Researcher: The target is a PepSY domain-containing protein from Alphaproteobacteria.

Target sequence: MRNVLIAAAALGLLATPTMVQAQDPVTEEQAISIAERHGMVRLKDVDREDYGWEVEGWTADGREIEVEINHDGTVREIDIDDD

Starting nanobody sequence: QVQLVESGGGLVQAGGSLRLSCVVSGSIFDRYSEGWYRQAPGKQRELVAAILSSGIIQYVDSVKGRFTISKDNAKKTVYLQMNSLKPEDTADYFCNLYQFGESYSEVWGQGTQVTVSS

The two are predicted to dock like this:
């Protein structure tokens, strides 16, 4: 009996989407920052896509990198050109 | 338009230190990344250190723990503190700035030579 309310309240608190789910789409600036976190050191191009953003650039060792970013900021795909 | 002027290069013995400076002049309108690259004779230009637009700092593996990049926004100056220098650090060192905004632009300085003698 003593823990039933806590379990239900914990599930409700863990599912508080209004605090975590800011509904504003990722901006171009934020997409560039996300690509930098995934190894891009120099930007080549940024394109707006239906899913979000496609960011192209180069890694520290000079390989091309492409990062596809969804509107919610999650990474859709990362492609690094292997030499 | 942006201009970069490097200084602080020279001849130093192995184990010594140098501090490179890159003074940025002109208008910076948006977010930007700044960095130092180097090119030794017969080699490709390589990244040494960068302060990315997000604030992430990156170094090439060969300089980690020896070099420190920093900037002073009030002076519009980017620094590279180079400690424990080795002969293989001998190169022409270039400051770079990449600016984001309505138009993307990249600027290079003319370079400053660093020579490390054994």
């Amino acid at each position: 009996m003593r823990n039933v309310l806590i379990a239900a309240a914990a599930l409700g608190l863990l599912a508080t989407p209004t605090m975590v789910q800011a509904q504003d789409p990722v901006t171009e600036e934020q997409a560039i920052s996300i690509a930098e976190r995934h190894g891009m050191v120099r930007l080549k191009d940024v394109d707006r896509e239906d899913y979000g953003w496609e960011v192209e650039g180069w890694t520290a060792d000079g390989r091309e990198i492409e990062v596809e970013i969804n509107h919610d900021g999650t990474v859709r795909e990362i492609d690094i050109d292997d030499d | 338009q942006v201009q970069l002027v490097e200084s602080g290069g020279g001849l130093v013995q192995a184990g010594g230190s140098l501090r490179l400076s890159c003074v940025v002049s002109g208008s910076i309108f948006d977010r930007y990344s700044e960095g130092w690259y180097r090119q030794a004779p017969g080699k490709q230009r390589e990244l040494v250190a960068a302060i990315l637009s997000s604030g992430i700092i990156q170094y090439v593996d060969s300089v980690k723990g020896r070099f420190t990049i920093s900037k002073d926004n009030a002076k519009k100056t980017v620094y590279l503190q180079m400690n424990s220098l080795k002969p293989e650090d001998t190169a022409d060192y270039f400051c770079n700035l990449y600016q984001f905004g309505e138009s993307y632009s990249e600027v290079w300085g003319q370079g400053t030579q660093v020579t490390v003698s054994s």

Modeller: All structures and binding changes here are computational predictions, not experimental observations.

Researcher: What does Y98R, in the binder's CDR3, do?

Modeller: Computed binding goes down sharply, so Tyr98 stays. The tyrosine rests against target Leu43 and hydrogen-bonds to its backbone, whereas the arginine design has no reliable placement. Trading the ring for a positive charge near target Arg42 and Lys44 is probably unfavorable.

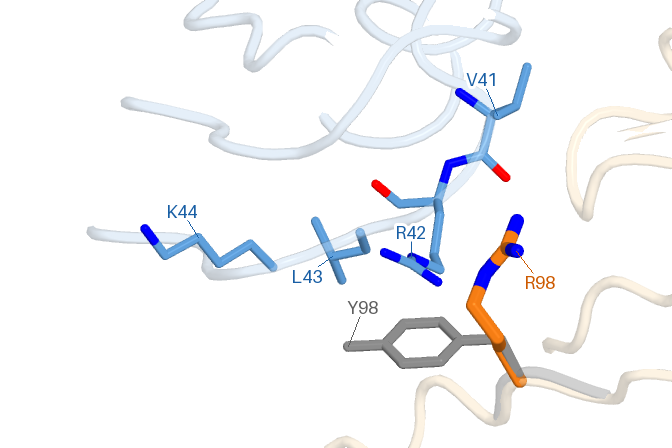
Y98R overlaid on the parent's pose, with the old side chain gray, the new one orange and target Val41, Arg42, Leu43 and Lys44 blue. Here and below, any dashes link polar atoms that lie close in one sampled model; the discussion ignores those that don't recur across predictions.

Researcher: What about S33T/Q58R, in CDR1 and CDR2?

Modeller: The pair is predicted to improve binding, and this design becomes the parent sequence for further swaps. Binder Thr33 grazes target Glu36 and Val41, where serine has no steady contact. Arg58 keeps glutamine's contact with target Val41 and adds a hydrogen bond to the Glu36 backbone. Binder Arg31 also gains hydrogen bonds to target Ser33 and the Glu29 backbone. Either swap could be responsible.

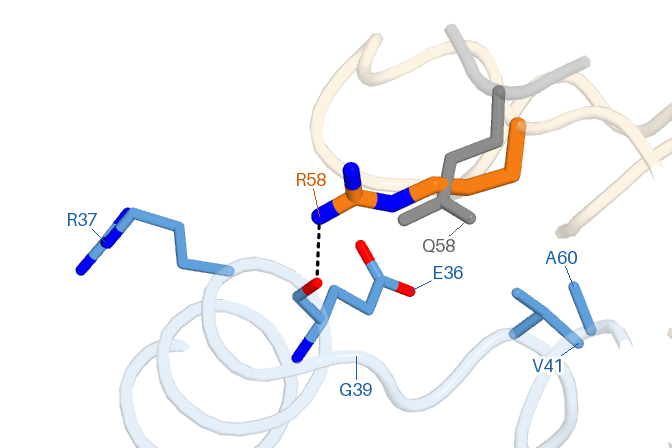
Q58R with target Glu36, Arg37 and Val41.

Researcher: And S53K/E106K, in CDR2 and CDR3?

Modeller: The modelled interaction gets much weaker, and neither swap is kept. In the parent, Ser53 hydrogen-bonds to target Glu36, and Glu106 forms a salt bridge with target Arg42. With the lysines, no dependable complex emerges. Lys106 may repel that arginine, but its effect can't be separated from that of Lys53.

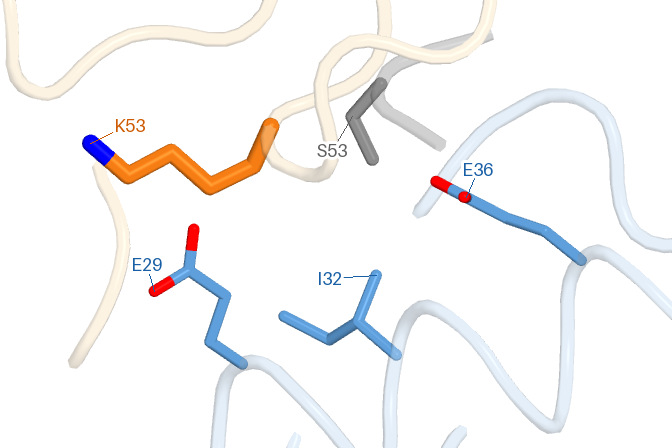
S53K with target Glu29, Ile32 and Glu36.

Researcher: How does T33V/Y98D fare?

Modeller: It is predicted to bind far more weakly and is dropped. Valine removes the hydroxyl of binder Thr33, near target Glu36 and Val41, while aspartate replaces the ring lying on target Leu43. The new geometry is uncertain, though a small charged group seems a poor partner for leucine.

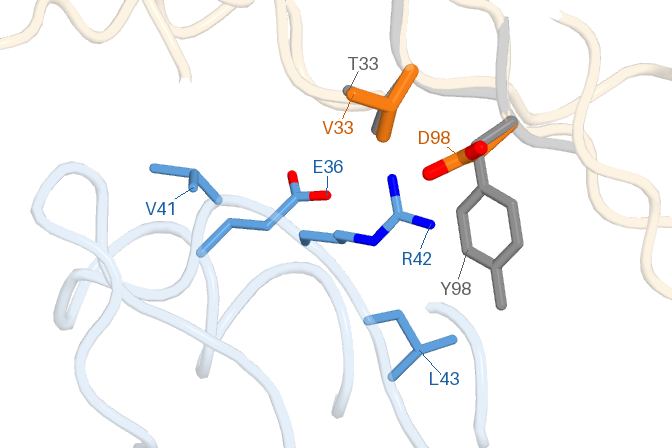
T33V/Y98D overlaid on the parent's pose, with target Glu36, Val41, Arg42 and Leu43.

Researcher: What happens with E106A alone?

Modeller: Computed binding falls steeply, so Glu106 remains. Alanine cannot form the salt bridge to target Arg42, and the binder no longer settles into a clear position. This single swap suggests that the charge pair is an anchor.

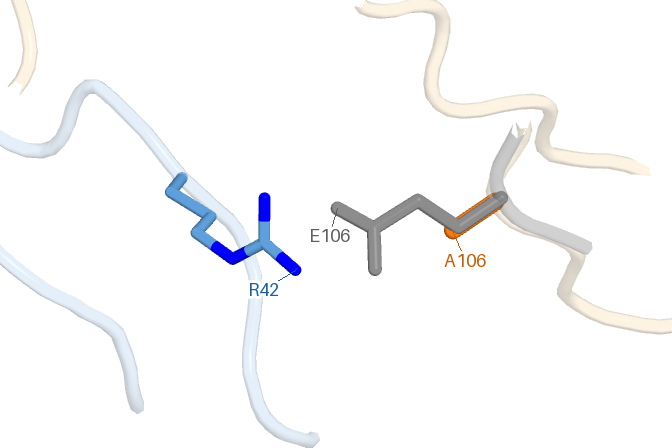
E106A overlaid on the parent's pose, with target Arg42.

Researcher: And Y98F?

Modeller: Predicted binding is about the same, and the parent keeps tyrosine. Phenylalanine still lies against target Leu43 but loses the hydrogen bond to its backbone, suggesting that the ring matters more than the hydroxyl. Elsewhere, binder Tyr104 gains a hydrogen bond to target Glu28, while binder Arg31 loses its bond to the target's Glu29 backbone.

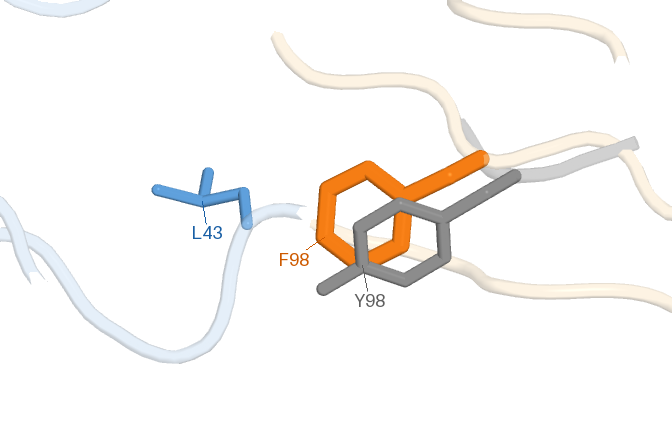
Y98F with target Leu43.

Researcher: What about R58Q/F100Y, in CDR2 and CDR3?

Modeller: This is predicted to impair binding, so the parent sequence stands. Gln58 still touches target Val41 but lacks arginine's bond to the Glu36 backbone. Tyr100 keeps phenylalanine's contacts with target Ile32 and Leu43 and adds a hydrogen bond to Glu36. Binder Arg31 loses its hydrogen bonds to target Glu29 and Ser33. Undoing Q58R may explain the decline, though this design doesn't isolate it.

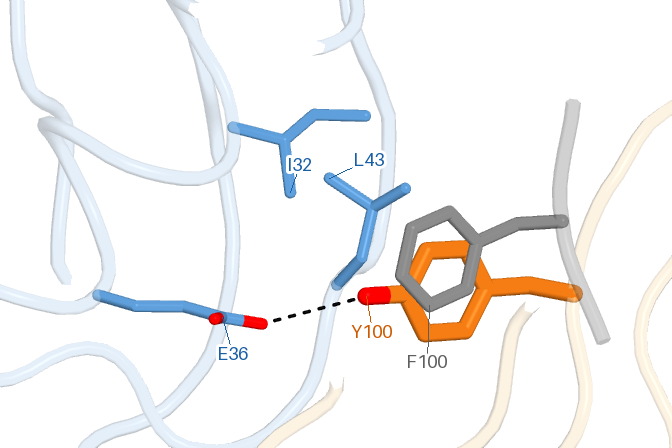
F100Y with target Ile32, Glu36 and Leu43.

Researcher: What does N96R/Y98E do in CDR3?

Modeller: The modelled interaction weakens greatly, and both swaps are discarded. Binder Asn96 only brushes target Arg42, whereas Arg96 presses a like charge against it. Glu98 keeps the hydrogen bond to the target's Leu43 backbone but loses the ring's nonpolar contact. The binder shifts, and its Arg31 lets go of target Ser33. Repulsion and poorer packing could both contribute.

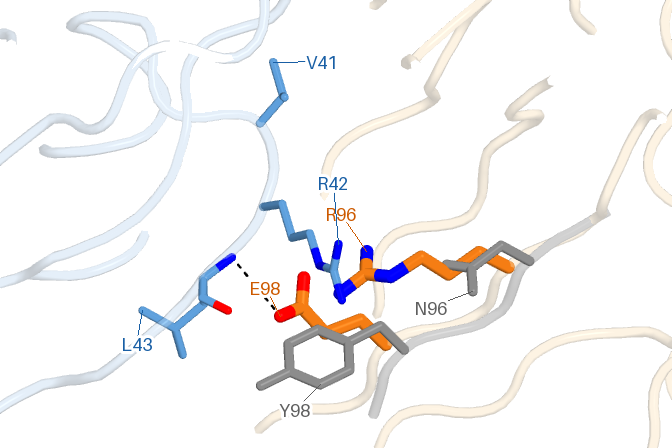
N96R/Y98E with target Val41, Arg42 and Leu43.

Researcher: And S53I, in CDR2?

Modeller: Computed binding goes up substantially, making this the parent sequence. Isoleucine gives up serine's side-chain hydrogen bond to target Glu36, keeps the backbone one, and nestles against target Ile32 and Leu43. Covering that hydrophobic patch probably outweighs the lost bond. Binder Thr33 gains a hydrogen bond to the target's Val41 backbone. Binder Arg31 trades some contacts with target Glu29 and Ser33 for a salt bridge to Glu28 and contact with Ile32.

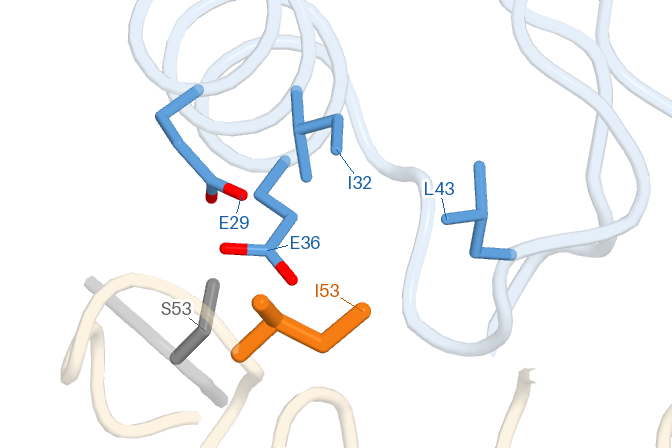
S53I with target Glu29, Ile32, Glu36 and Leu43.

Researcher: What about L52F, next door?

Modeller: This design is predicted to bind much more weakly, so Leu52 stays. Both side chains lie against target Glu36 and Val41, but with phenylalanine the binder moves. Its Thr33 and Asn96 lose hydrogen bonds to target Val41 and Arg42, respectively, and its Arg31 leaves target Ile32. The ring may be too bulky here.

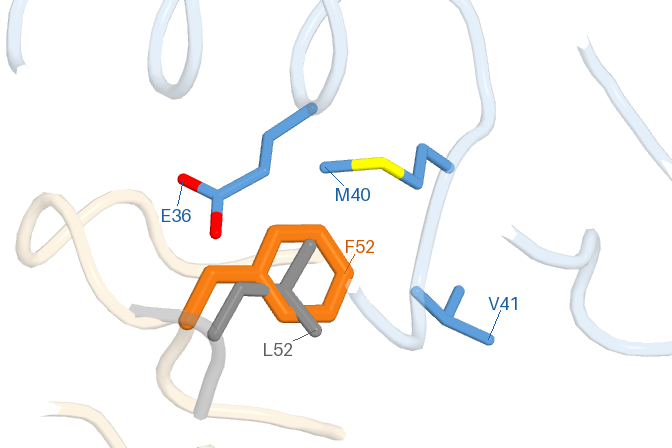
L52F with target Glu36, Met40 and Val41.

Researcher: How does L52M/Y98V compare?

Modeller: Computed binding drops a long way, and the parent is unchanged. No trustworthy arrangement emerges. Flexible methionine may fit target Glu36 and Val41 less well than leucine, and valine may be too short to replace tyrosine against target Arg42 and Leu43.

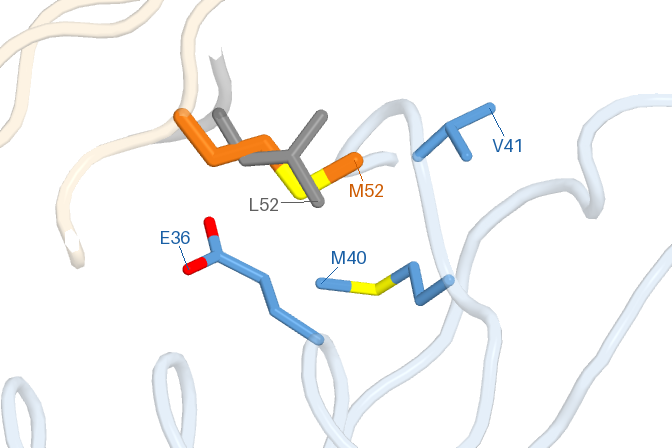
L52M with target Glu36, Met40 and Val41.

Researcher: And F100Y by itself?

Modeller: The modelled interaction is essentially unchanged, and Phe100 is retained. In this parent, either ring lies along target Leu43, Lys44 and Asp45, and the hydroxyl adds no hydrogen bond. That fits R58Q causing the earlier decline, although the parent differs.

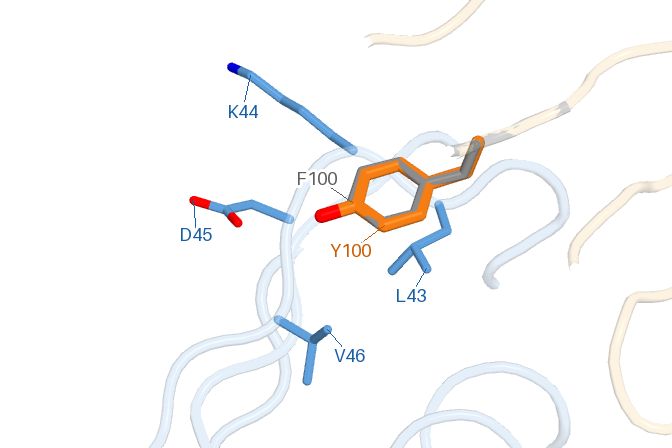
F100Y with target Leu43, Lys44 and Asp45.

Researcher: What does S54Y do in CDR2?

Modeller: It is predicted to impair binding severely and isn't kept. Binder Ser54 sits against target Ser33 and hydrogen-bonds to Glu36 through both backbone and side chain. Tyrosine loses these contacts and reaches target Glu29 and Ile32 instead. Binder Arg31 and Ile53 both come off that isoleucine, and Arg31 loses its salt bridge to target Glu29, so the ring seems to crowd out its neighbors.

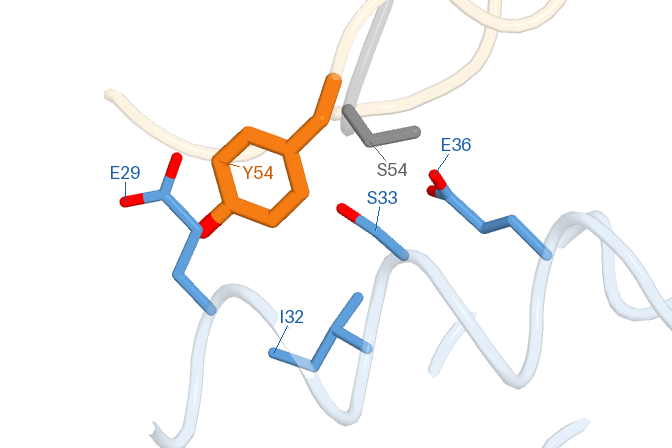
S54Y with target Glu29, Ile32, Ser33 and Glu36.

Researcher: And I56L, in the same loop?

Modeller: Computed binding holds about level, and the parent keeps Ile56. Both isomers rest on target Glu36 and Arg37, so the exact branching appears unimportant.

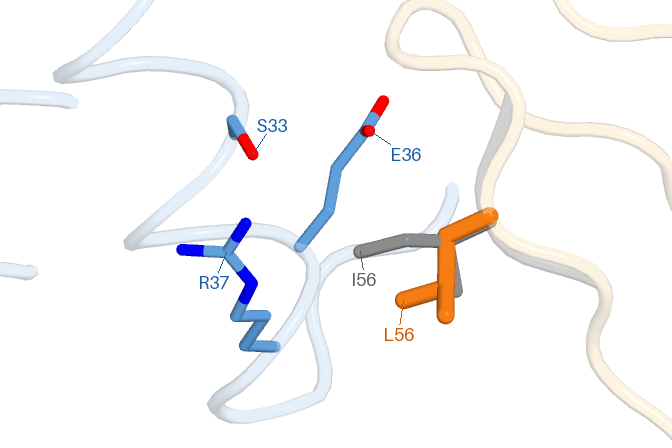
I56L with target Ser33, Glu36 and Arg37.

Researcher: What about T33L/L52Q?

Modeller: The modelled interaction becomes far weaker, and neither swap carries forward. Leucine lacks the hydroxyl that threonine can offer the target's Val41 backbone, while glutamine puts a polar amide where binder Leu52 meets target Glu36 and Val41. Either could hurt, but the complex is too uncertain to tell.

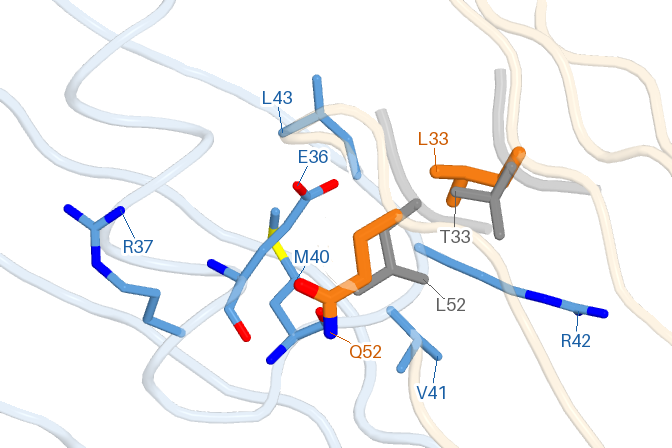
T33L/L52Q overlaid on the parent's pose, with target Glu36, Met40, Val41 and Arg42.

Researcher: How does Y98N/E106D do?

Modeller: Computed binding goes down heavily, so the parent stands. Asp106 preserves the salt bridge to target Arg42. Asn98 still touches that arginine and bonds to the target's Leu43 backbone, but no longer covers its side chain. Binder Thr33 and Asn96 lose their hydrogen bonds, and binder Phe100 leaves target Lys44. The shorter side chains may keep their polar partners at the expense of the surrounding fit.

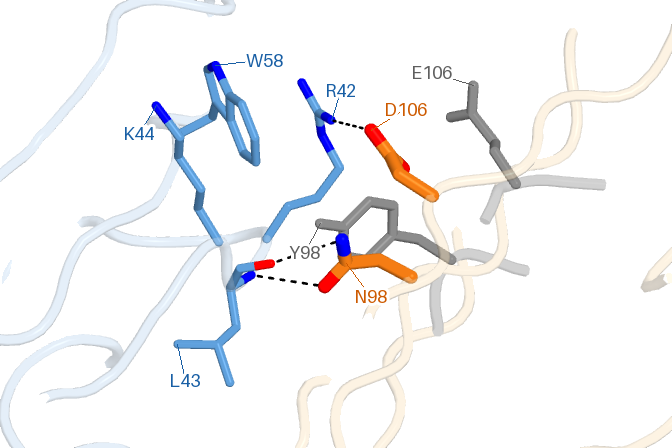
Y98N/E106D with target Arg42, Leu43, Lys44 and Trp58.

Researcher: And L52P/I53Y?

Modeller: Much weaker binding is predicted, and the design is set aside. It has no convincing bound position. Proline could distort CDR2 where leucine meets target Glu36 and Val41, and tyrosine could overfill isoleucine's place against target Ile32 and Leu43.

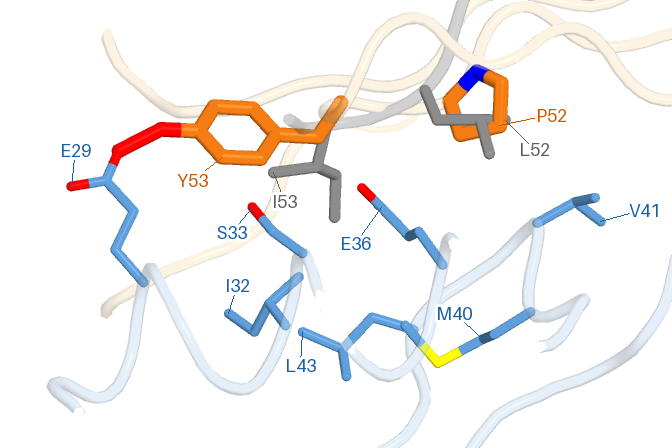
L52P/I53Y with target Ile32, Glu36, Val41 and Leu43.

Researcher: What does F100Q do?

Modeller: Computed binding hardly moves, and Phe100 stays. Glutamine keeps contact with target Leu43 and replaces the ring's contacts along Lys44 and Asp45 with a hydrogen bond to the Lys44 backbone. Binder Tyr98 and Tyr104 lose their packing against target Leu43 and Trp58, respectively. The new bond may compensate, but the contacts don't fully explain the tie.

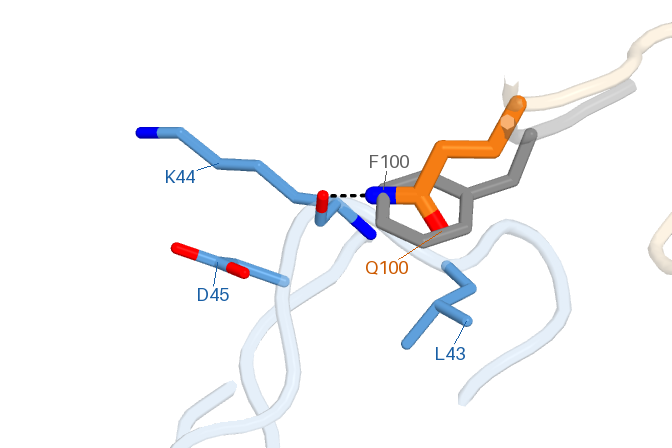
F100Q with target Leu43, Lys44 and Asp45.

Researcher: Which design is best overall?

Modeller: The one carrying S33T/S53I/Q58R, which is predicted to bind far more tightly than the starting nanobody.

Its sequence: QVQLVESGGGLVQAGGSLRLSCVVSGSIFDRYTEGWYRQAPGKQRELVAAILISGIIRYVDSVKGRFTISKDNAKKTVYLQMNSLKPEDTADYFCNLYQFGESYSEVWGQGTQVTVSS

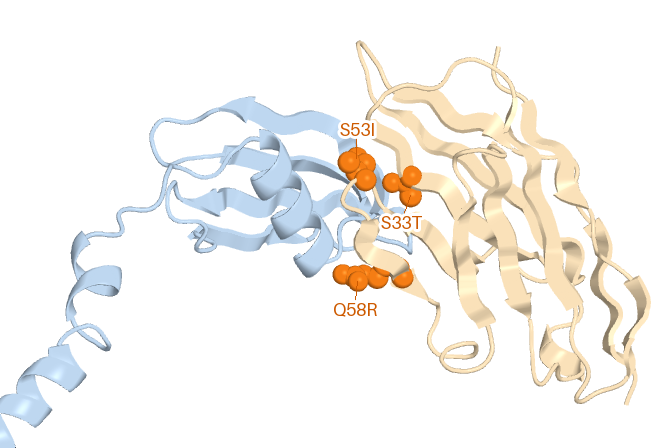
The whole final complex, with the target pale blue, the binder pale orange and the S33T/S53I/Q58R side chains as orange spheres.

Researcher: What does this target want from a binder?

Modeller: The predictions favor hydrophobic cover, edged by polar bonds, across the target helix bearing Ile32 and Glu36 and the strand bearing Val41, Arg42 and Leu43.

In the binder's CDR2, they favor leucine at 52, isoleucine on the hydrophobic patch at 53, and a small hydrogen-bonding serine at 54. Thr33 and Arg58, favored as a pair, bond to the target's backbone, while binder Arg31 meets target Glu28 and Glu29. In CDR3, they favor an aromatic ring at 98 and glutamate at 106, opposite target Arg42. There is more freedom at binder position 56, which accepts leucine, and at 100, which accepts tyrosine or glutamine.

They argue against bulky rings at 52 or 54, losing the ring at 98 or the negative charge at 106, and probably against placing positive charge beside target Arg42.